User: The target is a VOC domain-containing protein, and the binder is an antibody Fv with a heavy chain (HC) and a light chain (LC).

Target: MAKFVLNSMLLGSTDAERLKAWYRDGFHAEVDGYGNLNLGGFGLVIEQRDDVTTKTVEPGRHIVNFEVEDIEAAAAHLRTLDVDWLVHPEDRGVGWFATLIDPDGNYVQLIQMKPEYFANL

Starting design: VH: EVQLVESGAEVKKPGSSVKVSCKASGDSFRRYTFSWVRQAPGQGLEWMGGIDPILGTANYAQKFQGRVTITADESTSTAYMELSSLRSEDTAVYYCARYKEGFFSPIKEGTDREVWGQGTTVTVSS VL: QSALTQPASVSGSLGQSVTISCTGSSSNIGGGWAVSWYQQHPGKAPNLMIYDSIRSSGVSNRFSGSKSGNTASLTISGLQAEDEADYYCSSTNRDGKTVFGGGTKLTVL

This is the structural model for those sequences.
Amino acid sequence: MAKFVLNSMLLGSTDAERLKAWYRDGFHAEVDGYGNLNLGGFGLVIEQRDDVTTKTVEPGRHIVNFEVEDIEAAAAHLRTLDVDWLVHPEDRGVGWFATLIDPDGNYVQLIQMKPEYFANL
Amino acid sequence: EVQLVESGAEVKKPGSSVKVSCKASGDSFRRYTFSWVRQAPGQGLEWMGGIDPILGTANYAQKFQGRVTITADESTSTAYMELSSLRSEDTAVYYCARYKEGFFSPIKEGTDREVWGQGTTVTVSS
Amino acid sequence: QSALTQPASVSGSLGQSVTISCTGSSSNIGGGWAVSWYQQHPGKAPNLMIYDSIRSSGVSNRFSGSKSGNTASLTISGLQAEDEADYYCSSTNRDGKTVFGGGTKLTVL
Repeated sequence: MAKFVLNSMLLGSTDAERLKAWYRDGFHAEVDGYGNLNLGGFGLVIEQRDDVTTKTVEPGRHIVNFEVEDIEAAAAHLRTLDVDWLVHPEDRGVGWFATLIDPDGNYVQLIQMKPEYFANL
Repeated sequence: EVQLVESGAEVKKPGSSVKVSCKASGDSFRRYTFSWVRQAPGQGLEWMGGIDPILGTANYAQKFQGRVTITADESTSTAYMELSSLRSEDTAVYYCARYKEGFFSPIKEGTDREVWGQGTTVTVSS
Repeated sequence: QSALTQPASVSGSLGQSVTISCTGSSSNIGGGWAVSWYQQHPGKAPNLMIYDSIRSSGVSNRFSGSKSGNTASLTISGLQAEDEADYYCSSTNRDGKTVFGGGTKLTVL
């Protein structure tokens, strides 16, 4: 049986260095040996491209989600970086959620799931 | 299109209990948190509590802890709020409300995040 | 302390702007938690106008919400007669509890 592992996502940008810095600094990413961001074992490849727009027109088509242990602390850190917020943290029942807007206009979500959620995995 | 329909008006005596129902129609019941908010005549909005149908857990405002029970019945797509030991101060309109979007979906400009029931008037008098 | 404090009333003339404040504590607004604004006309259910920075369907861009420190603000520009209503803020906290402000009666002169 073929084994597939989803291990990375590529984001195309007209200003890849700006976008990479935003994710690196906002989420404490490590830089791997290829210059890509590593976020808890998941690769975020940010590539300079001329076939994308400066700002996305469909910010919700694919959304990068970060699981956090303490969404209040995560939000406090991100406020020091003066990031753009679509939705500040709130309890949605199964967990706490917040949504940011990256420099290219993509939605990025923070998620802190309640312990009970994991009991059903 | 989701709608919430609450049960009809109630007249109750002090010391009794009331159970208000809130039936969801038009979509799946299971993925959305329900909340209960009341408003006494001439007063502001007061959150009573809510329930997460997936986790089955309820969360209550401290003021109502011990008197309110919020439950959900997935098979009938209905949420319930029961308030016991009624007093004249419990005379109010009782609203249910629910998210319209799934838990993981960011909410976009121009999207209605919540749907509200029409309200249930509960009158407590002797 | 999780109570949200709103002025009991505010007023403004047709075409002017008005701001309604909502002051909380570090456990809600001051902790960075989301804030919502509701409009309620007499005899009607509340209507969610602003969810944090997001306007509901059909809500004019004359309505906007903002936050700084422990205070959230609803600004209504170009006041119209139909804006006369009661306005409530709400916020949540880490414990998943919601609090409402006491409400503000907006009078359009």

Where is the site?

Reply: It centres on the target loop from L86 to V94, with neighbouring strands and helices, and mixes charged and hydrophobic side chains. All structures here, and all gains or losses in binding, are computed rather than measured. Numbering runs sequentially along each chain, without an antibody scheme.

User: With the start as the running best, what does HC F103E do?

Reply: It is predicted to bind more weakly. In CDR-H3, the phenylalanine rests against target R92, V94 and F97. The glutamate design cannot be placed reliably, but a charge probably suits this largely nonpolar patch poorly.

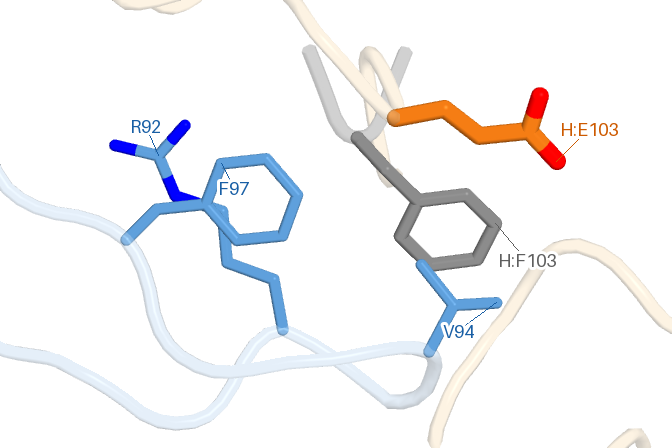
HC F103E, with the old side chain gray, the new one orange, and target R92, V94 and F97 blue. These views use one predicted model apiece and draw its polar contacts as dashes; the discussion ignores those that don't recur across predictions.

User: What about LC G31R?

Reply: This design underperforms badly in silico. The CDR-L1 glycine only grazes target E72 and R79. Where arginine would sit is uncertain; its bulk may not fit, or the loop may need glycine's flexibility.

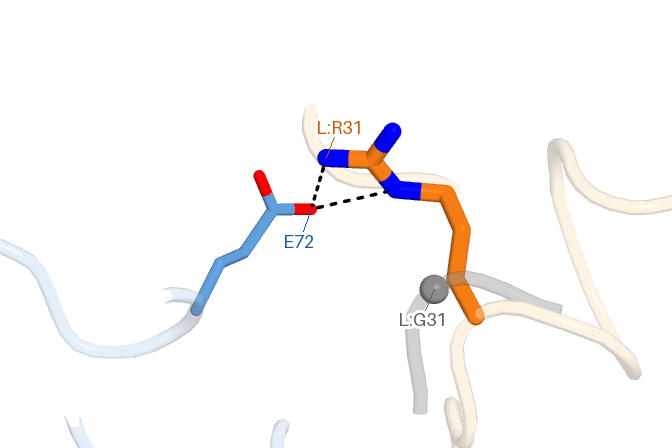
LC G31R beside target E72.

User: And LC S53D?

Reply: Predicted binding weakens. The CDR-L2 serine hydrogen-bonds to the backbone of target L86. Aspartate's contacts are unresolved, though added negative charge may be unwelcome at a site rich in acidic residues.

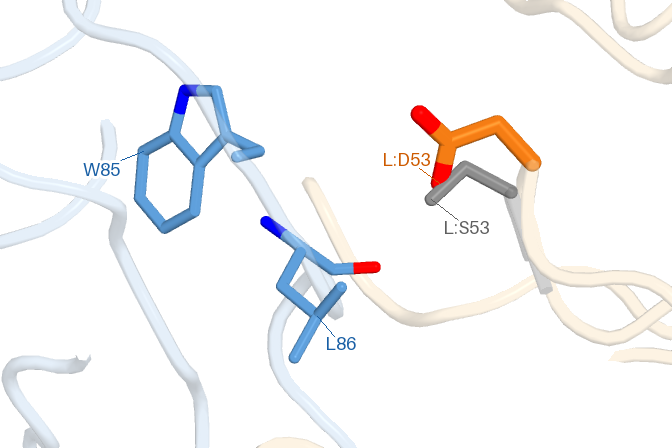
LC S53D laid onto the earlier design's pose, with target W85 and L86.

User: How does HC I107M fare?

Reply: It performs about the same in silico, so isoleucine stays. This CDR-H3 residue brushes target L86, and methionine brushes L86 and Y107. Trading one loosely engaged hydrophobic side chain for another seems to matter little.

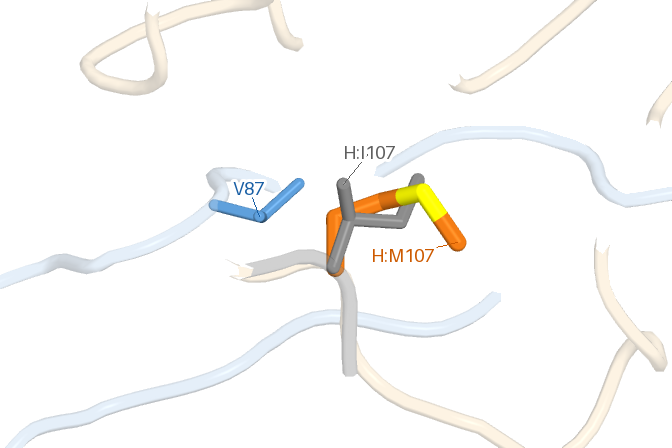
HC I107M near target V87.

User: What happens with LC A34W/D52L?

Reply: The pair is predicted to bind more weakly. LC A34 in CDR-L1 lies against target H88 and shares a backbone hydrogen bond with P89. LC D52 in CDR-L2 contacts target V87 and hydrogen-bonds to H88. No dependable arrangement emerges for the new design. Crowding by tryptophan and lost polar bonds are both plausible, but cannot be separated.

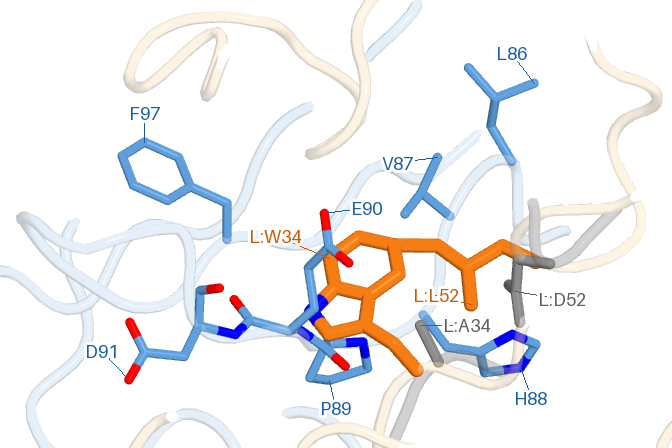
LC A34W/D52L laid onto the earlier design's pose, with target residues including V87, H88 and P89.

User: And LC W33Y?

Reply: It underperforms in silico. The CDR-L1 tryptophan spreads across target E72, P89, E90 and W96. Tyrosine's placement is doubtful here, but its smaller ring probably covers less of that surface.

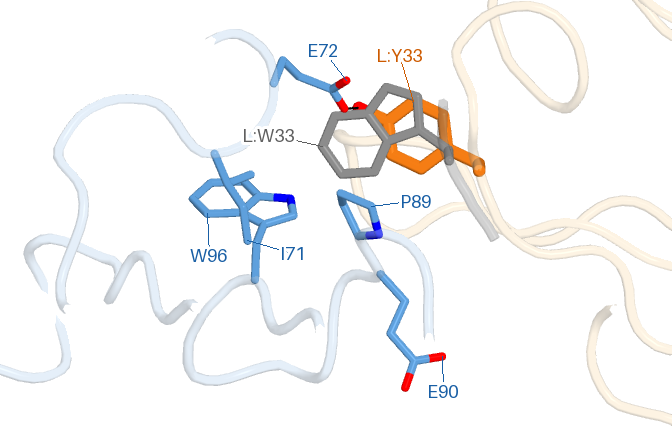
LC W33Y among target I71, E72, P89, E90 and W96.

User: What about HC I107Y/LC T92L?

Reply: Weaker binding is predicted, so the start remains the running best. HC I107 lightly touches target L86, as LC T92 in CDR-L3 does target P89, E90 and D91. The larger replacements might crowd the interface, but the structure is too uncertain to blame either.

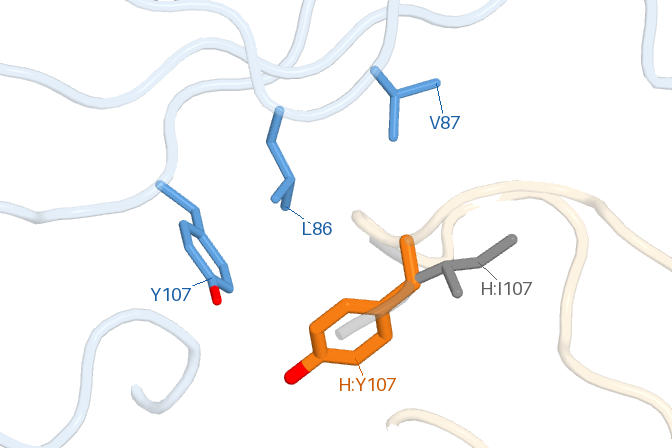
HC I107Y with target L86, V87 and Y107.

User: What does LC G96S do?

Reply: It is predicted to bind much more tightly and becomes the running best. The CDR-L3 glycine hardly reaches target D91, whereas serine hydrogen-bonds to target D91, W96 and K114. A small hydroxyl group appears to suit this polar spot. Elsewhere, HC L55 gains contact with target Y117, while LC R94 loses its backbone bond to target W96.

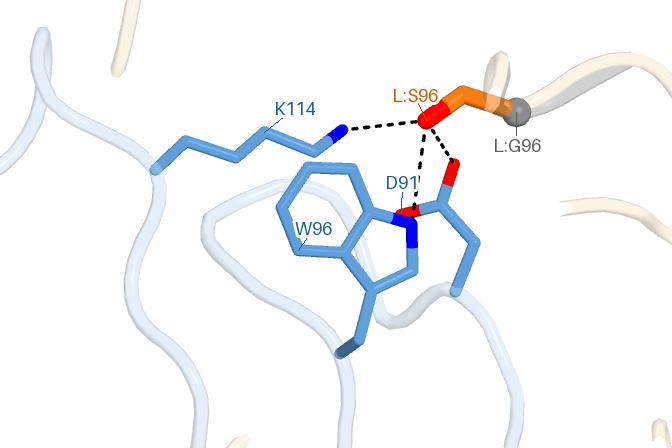
LC G96S with target D91, W96 and K114.

User: On that background, how does HC D52N/LC Y51Q fare?

Reply: The design underperforms in silico. In CDR-H2, asparagine keeps aspartate's contact with target G93 but loses its hydrogen bond to the V94 backbone. In the LC framework, glutamine still hydrogen-bonds to target E90 but lacks the ring's packing against V87 and E90. Contacts shift elsewhere too, and neither swap can be singled out.

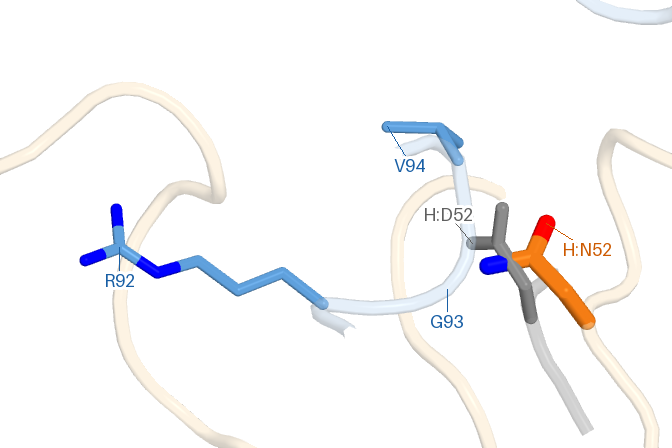
HC D52N beside target R92, G93 and V94.

User: And LC Y51F alone?

Reply: Predicted binding falls sharply. Phenylalanine keeps the ring but lacks the hydroxyl that bonds to target E90. Its own contacts are unclear, yet the result suggests that this bond matters, consistent with the milder loss in the glutamine design, which retains it.

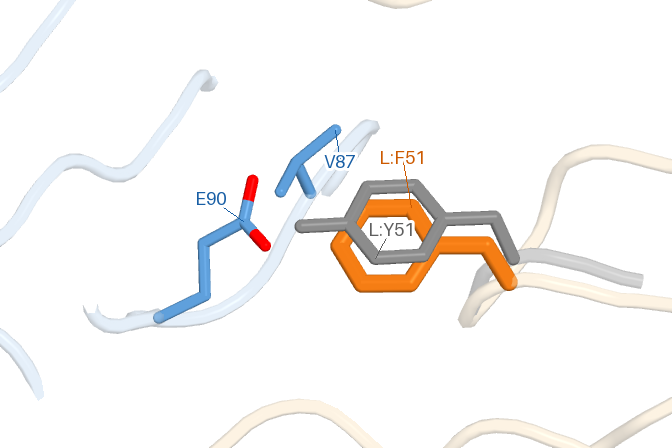
LC Y51F with target V87 and E90.

User: What about HC L55R?

Reply: It is predicted to bind far more weakly. The CDR-H2 leucine nestles against target V94, E116 and Y117. Arginine might seem a partner for E116, but no trustworthy structure supports that pairing. Compact hydrophobic packing probably counts for more.

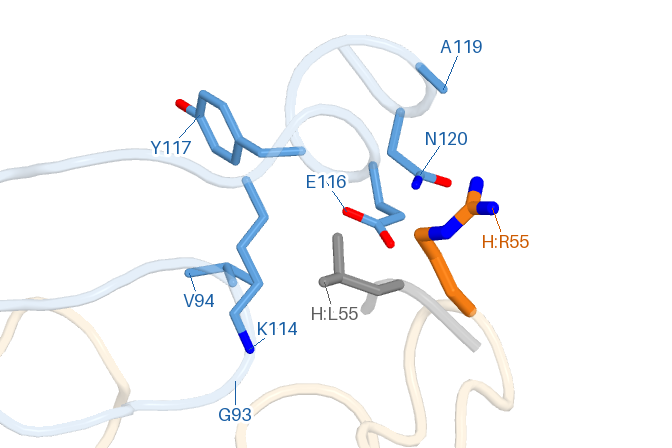
HC L55R with target residues including V94, K114, E116 and Y117.

User: How does LC N93G do?

Reply: It outperforms the running best in silico and is carried forward with LC G96S. Both asparagine and glycine at this CDR-L3 position only skim target W96, and LC S53 loses its bond to target L86, so the contacts do not explain the gain. Glycine may let the loop settle more comfortably.

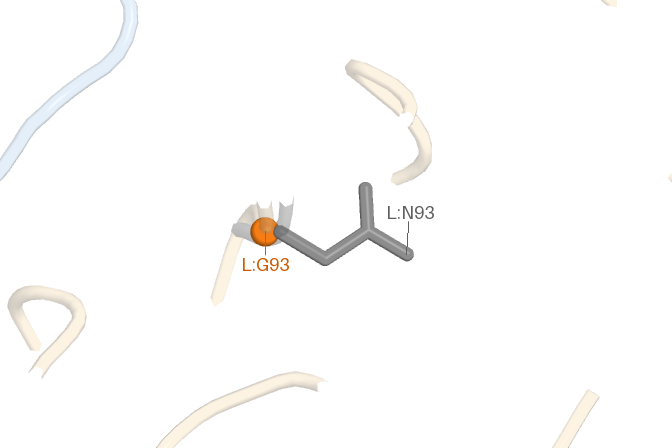
LC N93G, with no target residue close enough to draw.

User: And HC K100D?

Reply: Binding is expected to weaken. Neither residue at this CDR-H3 position contacts the target steadily, so the charge reversal may act through loop shape or longer-range repulsion. Among other shifts, HC D52 loses its bond to target V94, and HC L55 its contact with target Y117.

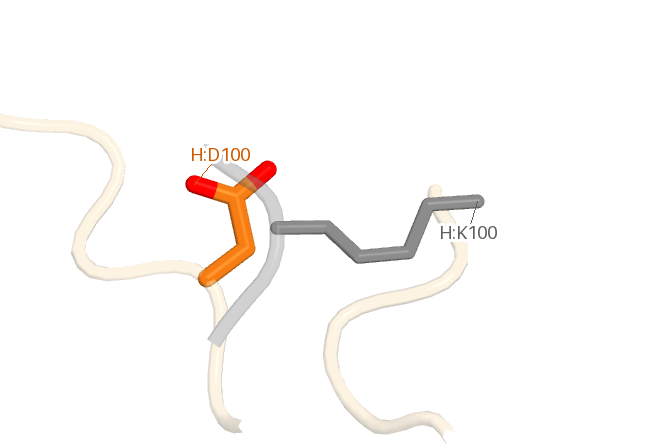
HC K100D, with no target residue near enough to show.

User: What does LC S96G do?

Reply: This reversal underperforms by a wide margin in silico, so serine stays. Its hydrogen bonds to target D91 and K114 give way to a faint touch on D91. LC R94 regains its backbone bond to target W96, apparently without compensating, which supports a direct role for the serine hydroxyl.

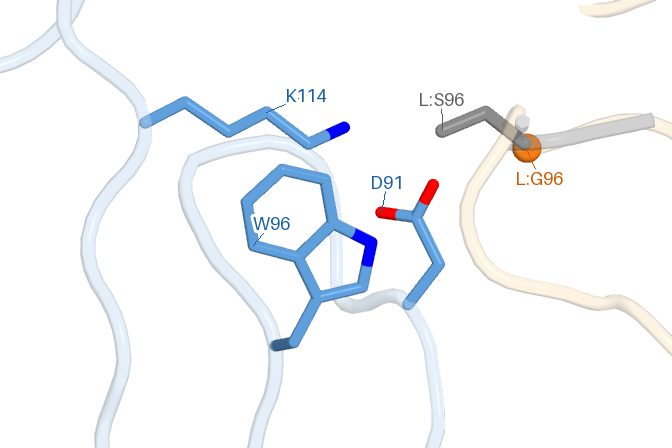
LC S96G with target D91, W96 and K114.

User: What happens with HC T33V/S105G?

Reply: The pair is predicted to bind more tightly, and both swaps join the running best. Position 33 in CDR-H1 grazes target G93 before and after. Position 105 in CDR-H3 stays in light contact with target R92 and Q109, and now also I63. Nearby, HC E101 settles against target G93 and V94 and bonds to the V94 backbone, while HC D52 loses that bond and other contacts lapse. This suggests a loop rearrangement, though neither swap can take the credit alone.

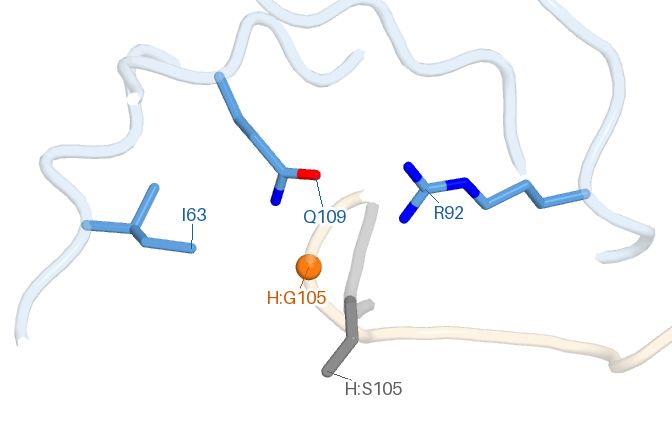
HC S105G with target I63, R92 and Q109.

User: And HC P106H?

Reply: It underperforms in silico. The CDR-H3 proline sits against target L86, T99 and Y107, whereas histidine meets I63 and Y107. HC F103 also loses contact with target F97, and HC F104 with target R92. Proline's rigid ring may hold those neighbours in place.

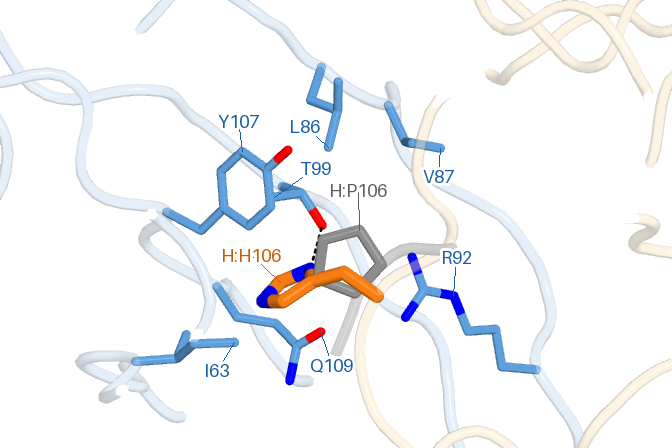
HC P106H with target residues including I63, L86, T99 and Y107.

User: How does LC W33Y/I54F fare?

Reply: Much weaker binding is predicted. Tyrosine keeps tryptophan's hydrogen bond to target E72 and its packing against E72, P89 and W96, but loses I71 and E90. In CDR-L2, phenylalanine presses against target L86 and V87, which isoleucine only brushes, while LC S53 loses the L86 bond it has regained in the running best. LC W33Y underperforms alone on the starting background, so it probably contributes; the share of LC I54F is unknown.

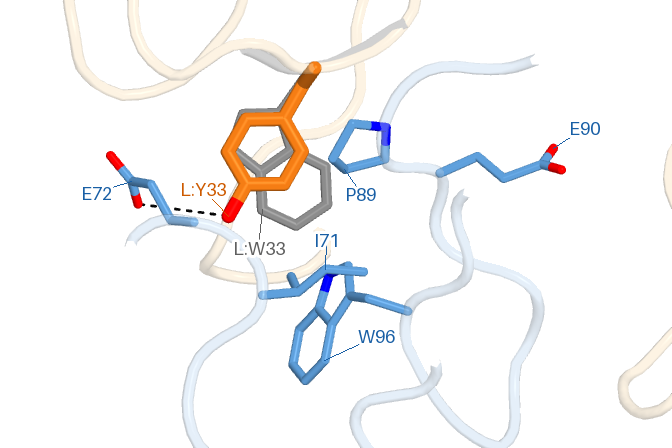
LC W33Y with target I71, E72, P89, E90 and W96.

User: Which design is best overall?

Reply: The one combining HC T33V/S105G with LC N93G/G96S. It far outperforms the start in silico, and its interface is predicted with confidence.

Final design: VH: EVQLVESGAEVKKPGSSVKVSCKASGDSFRRYVFSWVRQAPGQGLEWMGGIDPILGTANYAQKFQGRVTITADESTSTAYMELSSLRSEDTAVYYCARYKEGFFGPIKEGTDREVWGQGTTVTVSS VL: QSALTQPASVSGSLGQSVTISCTGSSSNIGGGWAVSWYQQHPGKAPNLMIYDSIRSSGVSNRFSGSKSGNTASLTISGLQAEDEADYYCSSTGRDSKTVFGGGTKLTVL

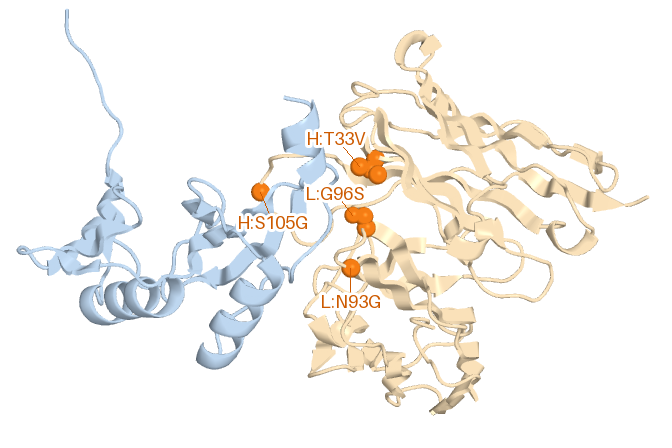
The final complex, with the target pale blue, the binder pale orange and side chains that differ from the start as orange spheres.

User: What does this target want from a binder?

Reply: On the LC, the predictions favor a broad aromatic at 33 across target P89 and W96, tyrosine at 51 bonding to target E90, and serine at 96 reaching target D91 and K114. Small LC A34 and polar LC D52 hold target H88, while LC R94 forms salt bridges with target D70 and E72.

On the HC, they favor leucine at 55 against target V94, phenylalanine at 103 against target F97, and proline at 106 against target T99 and Y107. The CDR-H3 backbone bonds to target R92 and Q109, and HC R113 pairs with target E90. At the margins, glycine is favored at LC 93 and, together with HC V33, at HC 105.

The predictions argue against adding charge at HC 55, HC 103, LC 31 or LC 53, reversing it at HC 100, shrinking LC W33, or removing the hydroxyls at LC 51 and LC 96.